# Nanobody mutations against a HigA antitoxin

The target was the HigA family addiction module antitoxin from Xanthocytophaga, possibly a single domain of it.

Target sequence: MEKEHPMHPGILLKKQLQSANIKAKFVAEKIHVSNSQFGDILNGKRRITPKIALLLEKEFGYRAKEWVRLQADYELELERIEMVNGVNESTL

Starting nanobody, numbered sequentially rather than by an antibody scheme: EVQLQASGGGLVQAGGSLRLSCAASRSMSDFFSMGWYRQAPGKQRELVASILGGGSTDYPDSVKGRFAISRDNAENTVYLQMNSLKPEDTAVYYCNTVLYSGDAFWGQGTQVTVSS

Predicted complex (target, then binder):
């Protein structure tokens, strides 16, 4: 992963599922989210919320606090990059 | 970074049982999943049992009810209990793990041969 372009934690989850030969549909069913919502998570378009993190921990043994931390780290790094890129364009 | 050592294969008569073991070189608390796969000559490797970090197991229909995956976290070992074995179960059996990093690691195979 490039340090200047942080990886959404859902991309890591997608890699885990692919490597373990686990279908996304199976997981979506287990954690009671729509296939569309789960697909958005796996493609980095939707947050892994604390609720999702706890559901993943309950069903699959994921460490919920690690998912929450990875999501927060991702959001922090995106904000750092945007602040660097937008510093000279900010008027207020 | 993970060494997996599979053992317990051998020759067995149809209807018999075998128990495979897969010892891991590090704590199983790092594992997203562990699985057993098999590959017969001229065929693709196929999953025969999986166990997730939360303990959920899954099996294809071809072995469901005959094979059981389990783990012993204190021994860092995963087992495959194979019962009611059939000649078509003859294959090289491999264990693997997927870490929470998403990286996969494989053990060397152990031969299982089921005579009719």

All structures and binding outcomes here were predicted, with no experimental measurements behind them.

## Candidate 1: S33→M/G53→L

With S33→M in CDR1 and G53→L in CDR2, the nanobody ranked far worse than the starting design, which remained the baseline. Binder S33 had grazed target A20, and binder G53 had lain at the edge of target F60 and G61. The candidate could not be placed reliably on the target, so crowding by the larger side chains was only a possible explanation.

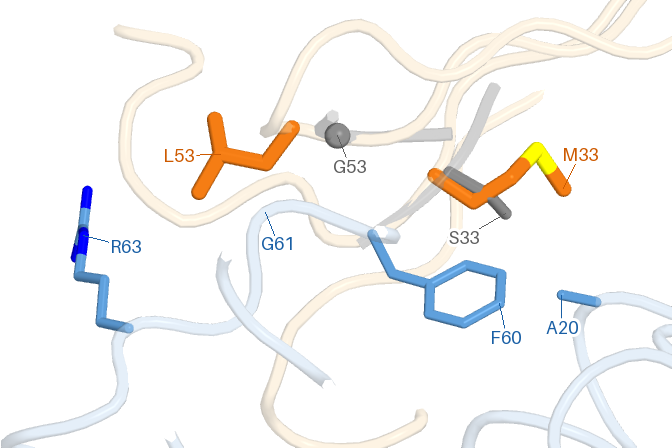
S33→M and G53→L near target A20, F60, G61 and R63, with old side chains gray, new ones orange and target residues blue. Dashes in these pictures mark polar contacts in a single prediction; the text counts only contacts that most of the models share.

## Candidate 2: G102→A

G102→A in CDR3 improved predicted binding and became the baseline. Alanine kept glycine's backbone hydrogen bond to target S19 and added contact with target K15 and Q16. The methyl group probably filled a small space against this helix, outweighing the loss of the salt bridge between binder D103 and target K15.

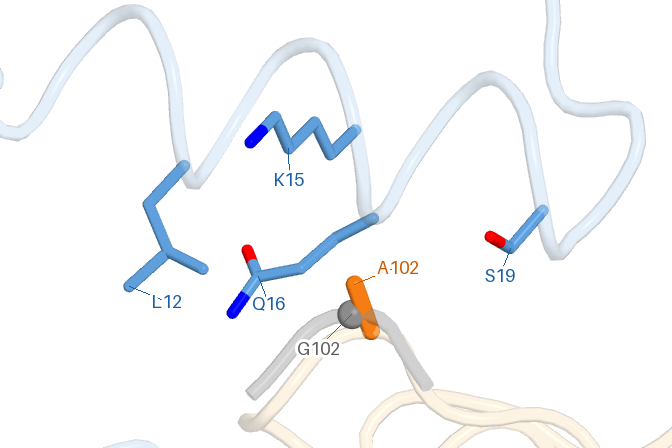
G102→A beside target L12, K15, Q16 and S19.

## Candidate 3: S50→V/Y100→F

Adding S50→V in CDR2 and Y100→F in CDR3 made the nanobody more likely to bind, by the model. Binder S50 had lacked a steady partner, whereas valine met target I22, a natural pairing of aliphatic side chains. Binder F100 gave up tyrosine's hydrogen bonds to the backbone of target F60 and Y62, but still rested against target Y62 and kept its backbone bond to target Q16. Either mutation could have supplied the gain, and both were carried forward.

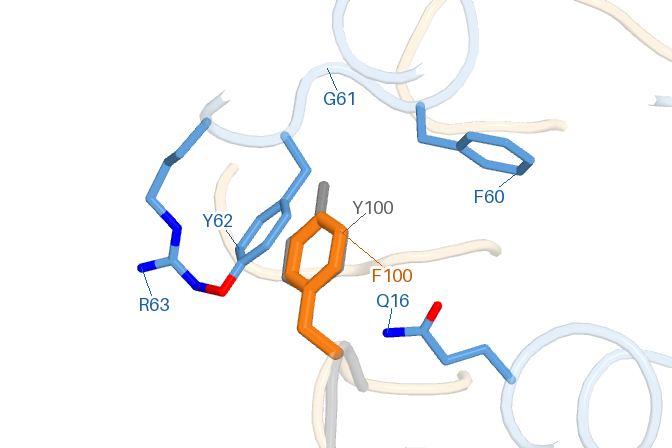
Y100→F among target Q16, F60, G61 and Y62.

## Candidate 4: L52→F/G53→D

The CDR2 pair L52→F/G53→D ranked worse and was dropped. Like leucine, binder F52 contacted target I22 and F60, but it exchanged target F26 for Y62. Binder D53 formed a salt bridge with target R63, and binder Y37 gained a hydrogen bond to the backbone of target A20.

However, binder F32 lost target A20, and the backbone bond between binder G54 and target E59 disappeared. Accommodating the new residues may have cost more than the salt bridge returned.

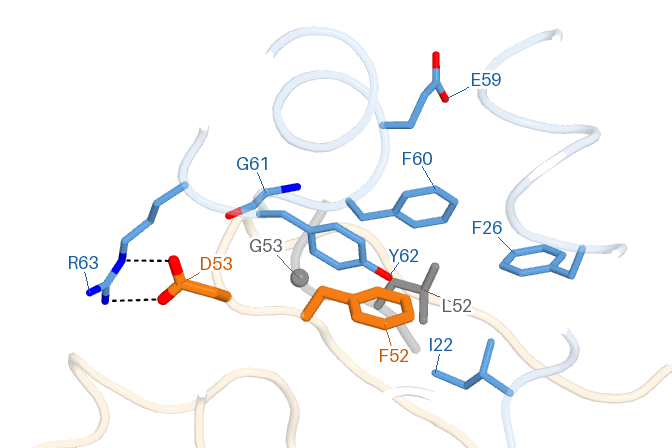
L52→F and G53→D with target I22, F26, F60, Y62 and R63.

## Candidate 5: S33→R

Predicted binding was greatly reduced by S33→R in CDR1, so the baseline stood. Serine had only skirted target A20 and I22, while arginine lay against A20 and hydrogen-bonded to its backbone. Meanwhile, binder V50 lost target I22 and binder D58 lost target F26, suggesting that the long side chain pushed CDR2 away from this hydrophobic surface.

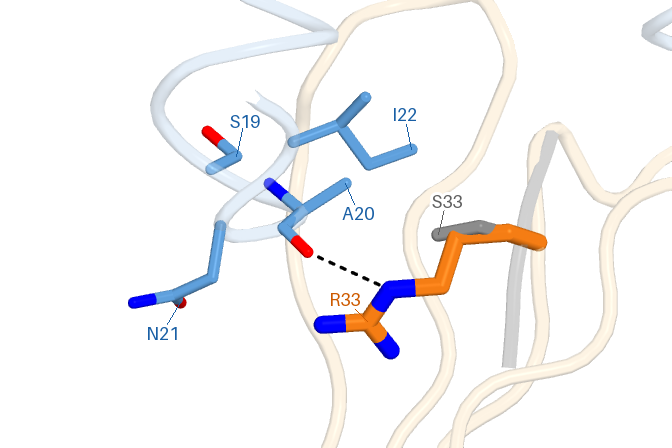
S33→R beside target S19, A20, N21 and I22.

## Candidate 6: L52→S/G53→N

The candidate carrying L52→S/G53→N in CDR2 ranked better and became the baseline. Binder L52 had contacted target I22, F26 and F60. Serine retained only F60 of these, but hydrogen-bonded to both the side chain and backbone of target E59. Binder N53 settled against target F60 and G61, which glycine had hardly reached.

Nearby, binder S56 gained contact with target F26 and a hydrogen bond to target K30, while binder D58 left F26. Binder F100 also reached target G61. A smaller, polar residue at binder position 52 may have let the loop sit closer, although neither mutation was tested alone.

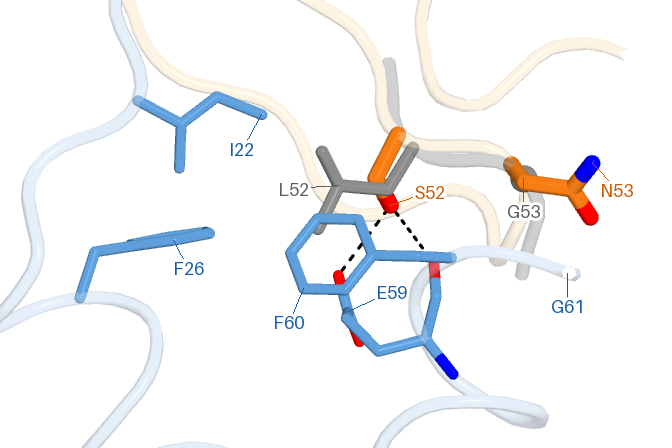
L52→S and G53→N with target I22, F26, E59, F60 and G61.

## Candidate 7: N53→T/T57→V

N53→T/T57→V in CDR2 reduced predicted binding and was not kept. Binder T53 only brushed target F60 and G61, where asparagine had made firm contact. Binder position 57 stayed marginal to target F26 with either residue. Threonine's shorter reach at position 53 was a plausible cause, though an effect of V57 on the loop could not be excluded.

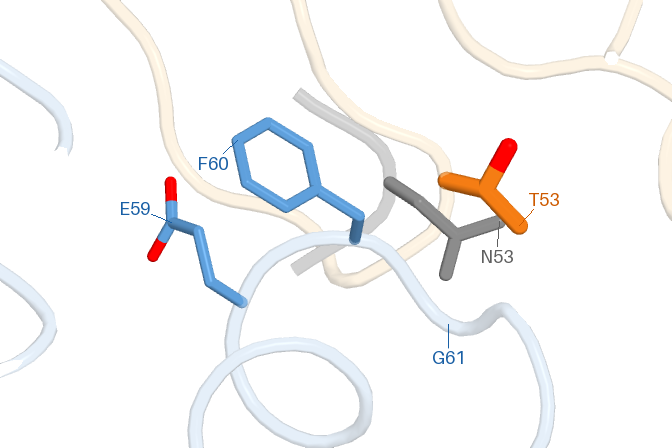
N53→T next to target E59, F60 and G61.

## Candidate 8: D58→Q

Predicted binding was essentially unchanged by D58→Q in CDR2, and the baseline kept aspartate. Binder D58 had made only glancing contact with target K23. Glutamine hydrogen-bonded to that residue's backbone and lay across target I22 and F26. The contacts did not explain why these additions brought no benefit.

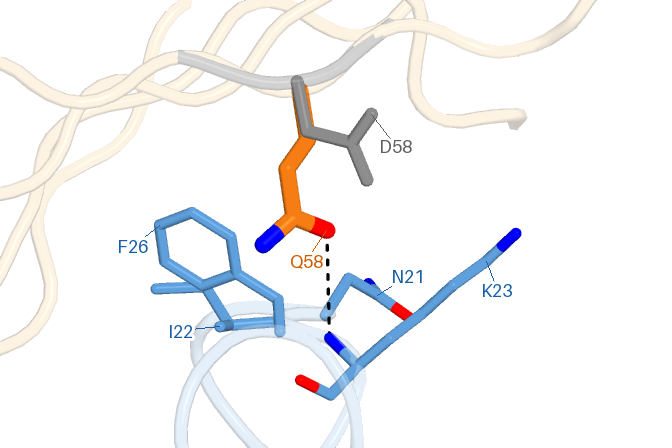
D58→Q near target N21, I22, K23 and F26.

## Candidate 9: S33→V

With S33→V in CDR1, the nanobody was far less likely to bind, by the model, and serine was retained. Valine turned a marginal approach to target I22 into full contact. Binder F32 exchanged target L13 for Y62, and hydrogen bonds were lost between binder Y37 and target N21 and between binder S52 and the target E59 side chain.

Binder S56 gained a bond to the backbone of target E59, and binder D58 regained target F26. Even modest extra bulk at position 33 appeared to shift the surrounding interface unfavorably.

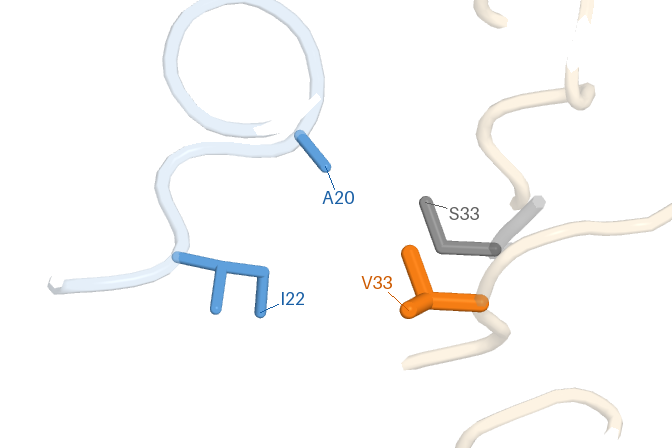
S33→V beside target A20 and I22.

## Candidate 10: S56→R/F100→Y

Combining S56→R in CDR2 with the CDR3 reversion F100→Y ranked far worse, leaving the baseline in place. Binder S56 had touched target F26 and hydrogen-bonded to target K30 and E59. Arginine contacted target F60 and made a salt bridge and a backbone bond with E59, but brought its positive charge close to K30.

Binder Y100 kept the backbone bond to target Q16 while moving from target G61 and Y62 to R63. Binder F32 also lost target L13 and F60. Charge repulsion and disturbed aromatic contacts could both have contributed.

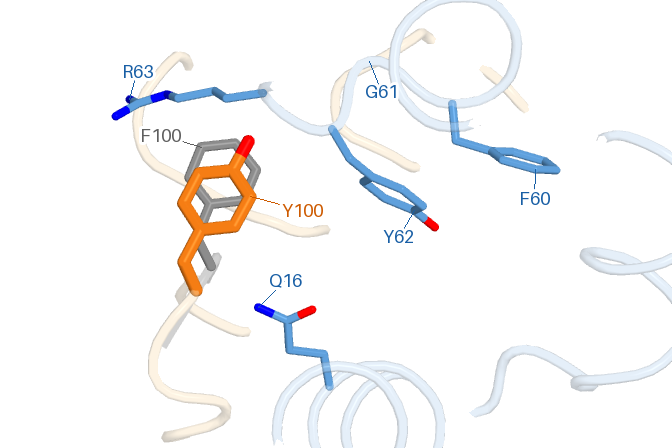
F100→Y among target Q16, G61, Y62 and R63.

## Candidate 11: V98→I

V98→I in CDR3 sharply reduced predicted binding and was discarded. Both side chains sat against target S19 and A20, and the only contact lost was the hydrogen bond from binder S56 to target K30. The space against the helix may have been too tight for isoleucine, but the contacts did not account for so large a drop.

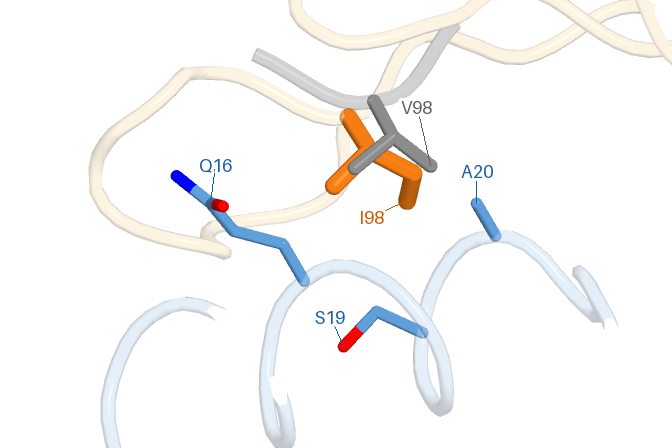
V98→I facing target Q16, S19 and A20.

## Candidate 12: F32→R/S52→T

The nanobody ranked far worse with F32→R in CDR1 and S52→T in CDR2, and neither was kept. Binder F32 had nestled among target L13, Q16, L17, A20 and F60, whereas arginine retained only Q16 and F60. Binder T52 still touched target F60 and bonded to the target E59 side chain, but lost the bond to its backbone.

Binder F100 shifted from target G61 toward L12, W67 and L70, and binder S56 lost target K30. Placing a charge in a largely hydrophobic pocket seemed the likeliest problem, though it was not isolated.

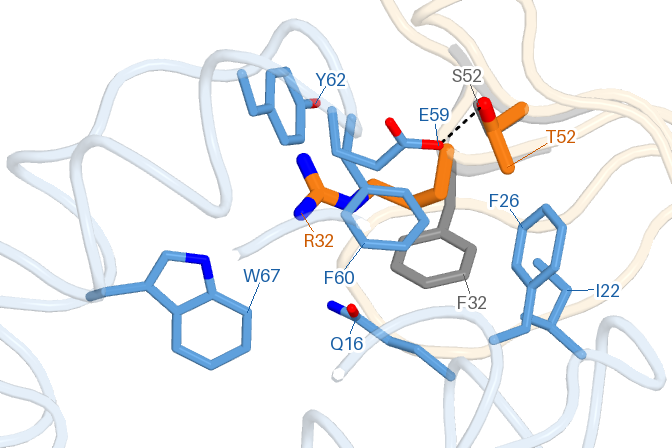
F32→R and S52→T with target Q16, E59, F60 and Y62.

## Candidate 13: N53→R/D58→N

By the model, N53→R/D58→N in CDR2 made binding much less likely, so the baseline held. Binder R53 replaced asparagine's close fit against target F60 and G61 with a hydrogen bond to the G61 backbone. Binder N58 had no lasting partner, losing even the faint contact with target K23.

Side-chain hydrogen bonds from binder S52 to target E59 and from binder S56 to target K30 also disappeared, and binder F100 moved from target G61 to W67 and L70. The pair probably unseated CDR2.

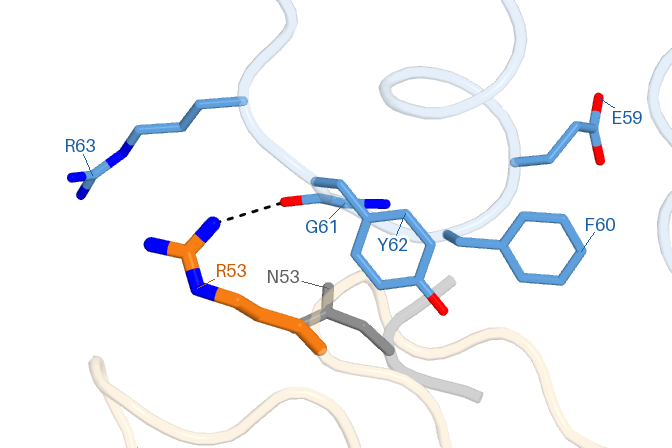
N53→R near target E59, F60, G61 and R63.

## Candidate 14: S56→H

S56→H in CDR2 ranked about level with the baseline and was not adopted. Histidine preserved contact with target F26 but lacked serine's hydrogen bonds to target K30 and E59. Those bonds therefore seemed dispensable, making loss of the K30 bond a weak explanation for the large drops in other candidates.

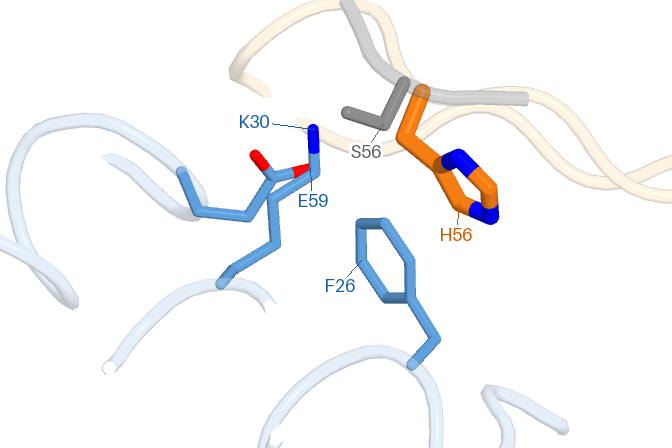
S56→H beside target F26, K30 and E59.

## Candidate 15: F32→Y

Predicted binding fell steeply with F32→Y in CDR1, and phenylalanine stayed. Tyrosine retained target Q16, L17 and A20 but lost L13 and F60, instead touching and hydrogen-bonding to target Y62. Binder S56 again lost target K30. Burying a hydroxyl among nonpolar groups is costly, so the ring may have turned toward a polar partner at the expense of its hydrophobic fit.

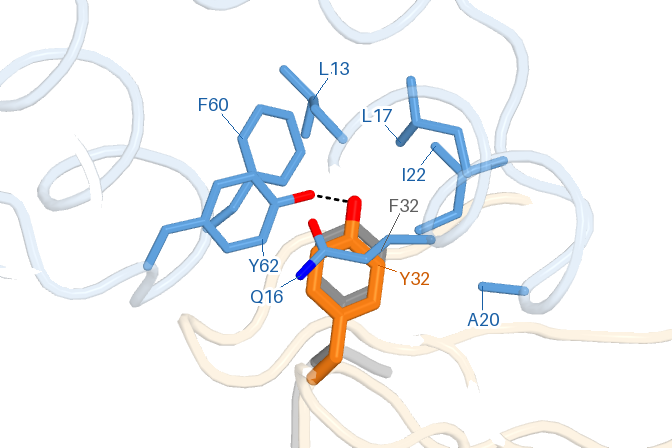
F32→Y among target L13, Q16, L17, A20, F60 and Y62.

## Candidate 16: V98→I/A102→H

The CDR3 pair V98→I/A102→H ranked far worse and was set aside. Binder I98 met target S19 and A20 as valine had. Binder H102 kept target K15, lost Q16, and hydrogen-bonded to S19 in place of alanine's backbone bond. Binder L99 gained a backbone bond to target Q16, while binder S56 lost target K30. Since V98→I alone had already ranked far worse, histidine evidently failed to rescue it, but its own effect remained unclear.

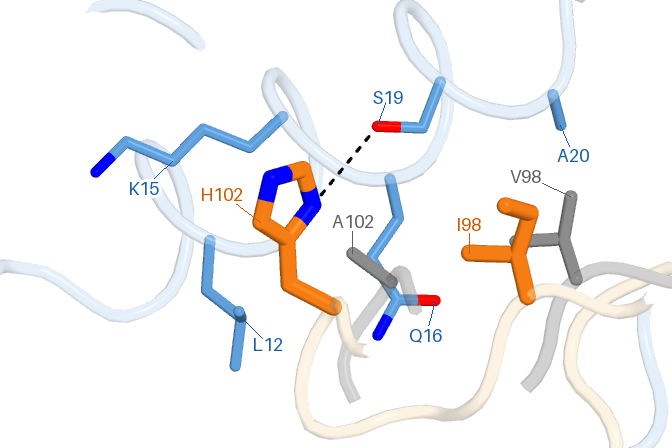
V98→I and A102→H along target K15, Q16, S19 and A20.

## Candidate 17: S33→L/G54→A

S33→L in CDR1 with G54→A in CDR2 greatly reduced predicted binding, and the baseline was retained. Binder S33 had sat loosely by target A20 and I22, and binder G54 had shared a backbone hydrogen bond with target E59. Both replacements contacted target F60 instead.

Binder F32 lost target L17 and A20, and binder Y37 switched its hydrogen bond from target N21 to the A20 backbone. Crowding at position 33 fitted the earlier results, although removing glycine could also have strained CDR2.

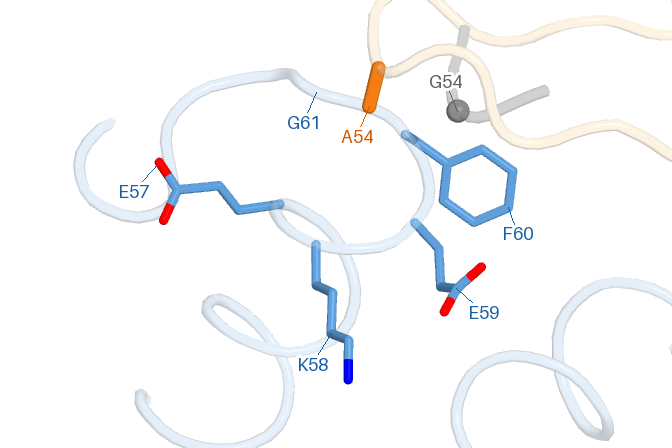
G54→A near target K58, E59, F60 and G61.

## Final design

The best design was candidate 6, which carried S50→V/L52→S/G53→N/Y100→F/G102→A. It ranked far better than the starting nanobody, and its interface was predicted with confidence.

Final sequence: EVQLQASGGGLVQAGGSLRLSCAASRSMSDFFSMGWYRQAPGKQRELVAVISNGGSTDYPDSVKGRFAISRDNAENTVYLQMNSLKPEDTAVYYCNTVLFSADAFWGQGTQVTVSS

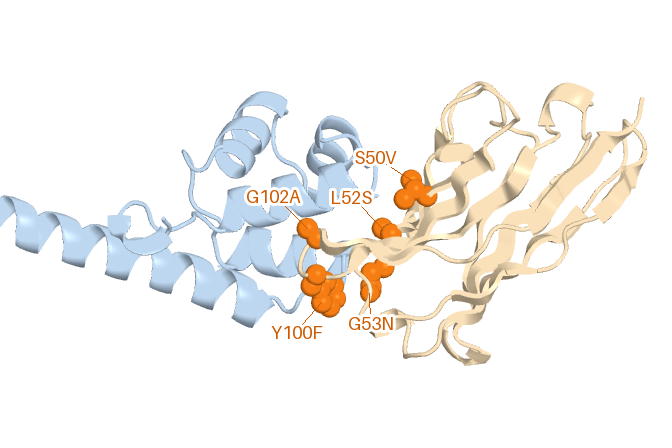
The whole final complex, with the target pale blue, the binder pale orange and side chains that differ from the start as orange spheres.

## What the predictions favored

The predictions favored nonpolar side chains against the target's hydrophobic surface. Binder F32 occupied the pocket formed by target L13, Q16, L17, A20 and F60, and binder V50 covered target I22. Binder F100 lay against target G61 and Y62, while compact V98 and A102 fitted the target helix from K15 to A20. Backbone hydrogen bonds tied CDR3 to target Q16 and S19, and binder framework residue Y37 bonded to target N21.

Around target E59 to G61, the preferred CDR2 was small and polar, with binder S52 and G54 hydrogen-bonding to E59 and binder N53 resting on F60 and G61. Binder positions 56 and 58 tolerated histidine and glutamine, respectively.

The clearest things to avoid, by the model, were enlarging binder S33, adding a hydroxyl to F32 and lengthening V98 to isoleucine. Arginine at binder position 32, 53 or 56 also ranked far worse, though each was tested only alongside another mutation. New contacts often failed to improve predicted binding, particularly when the fit of binder F32 was disturbed.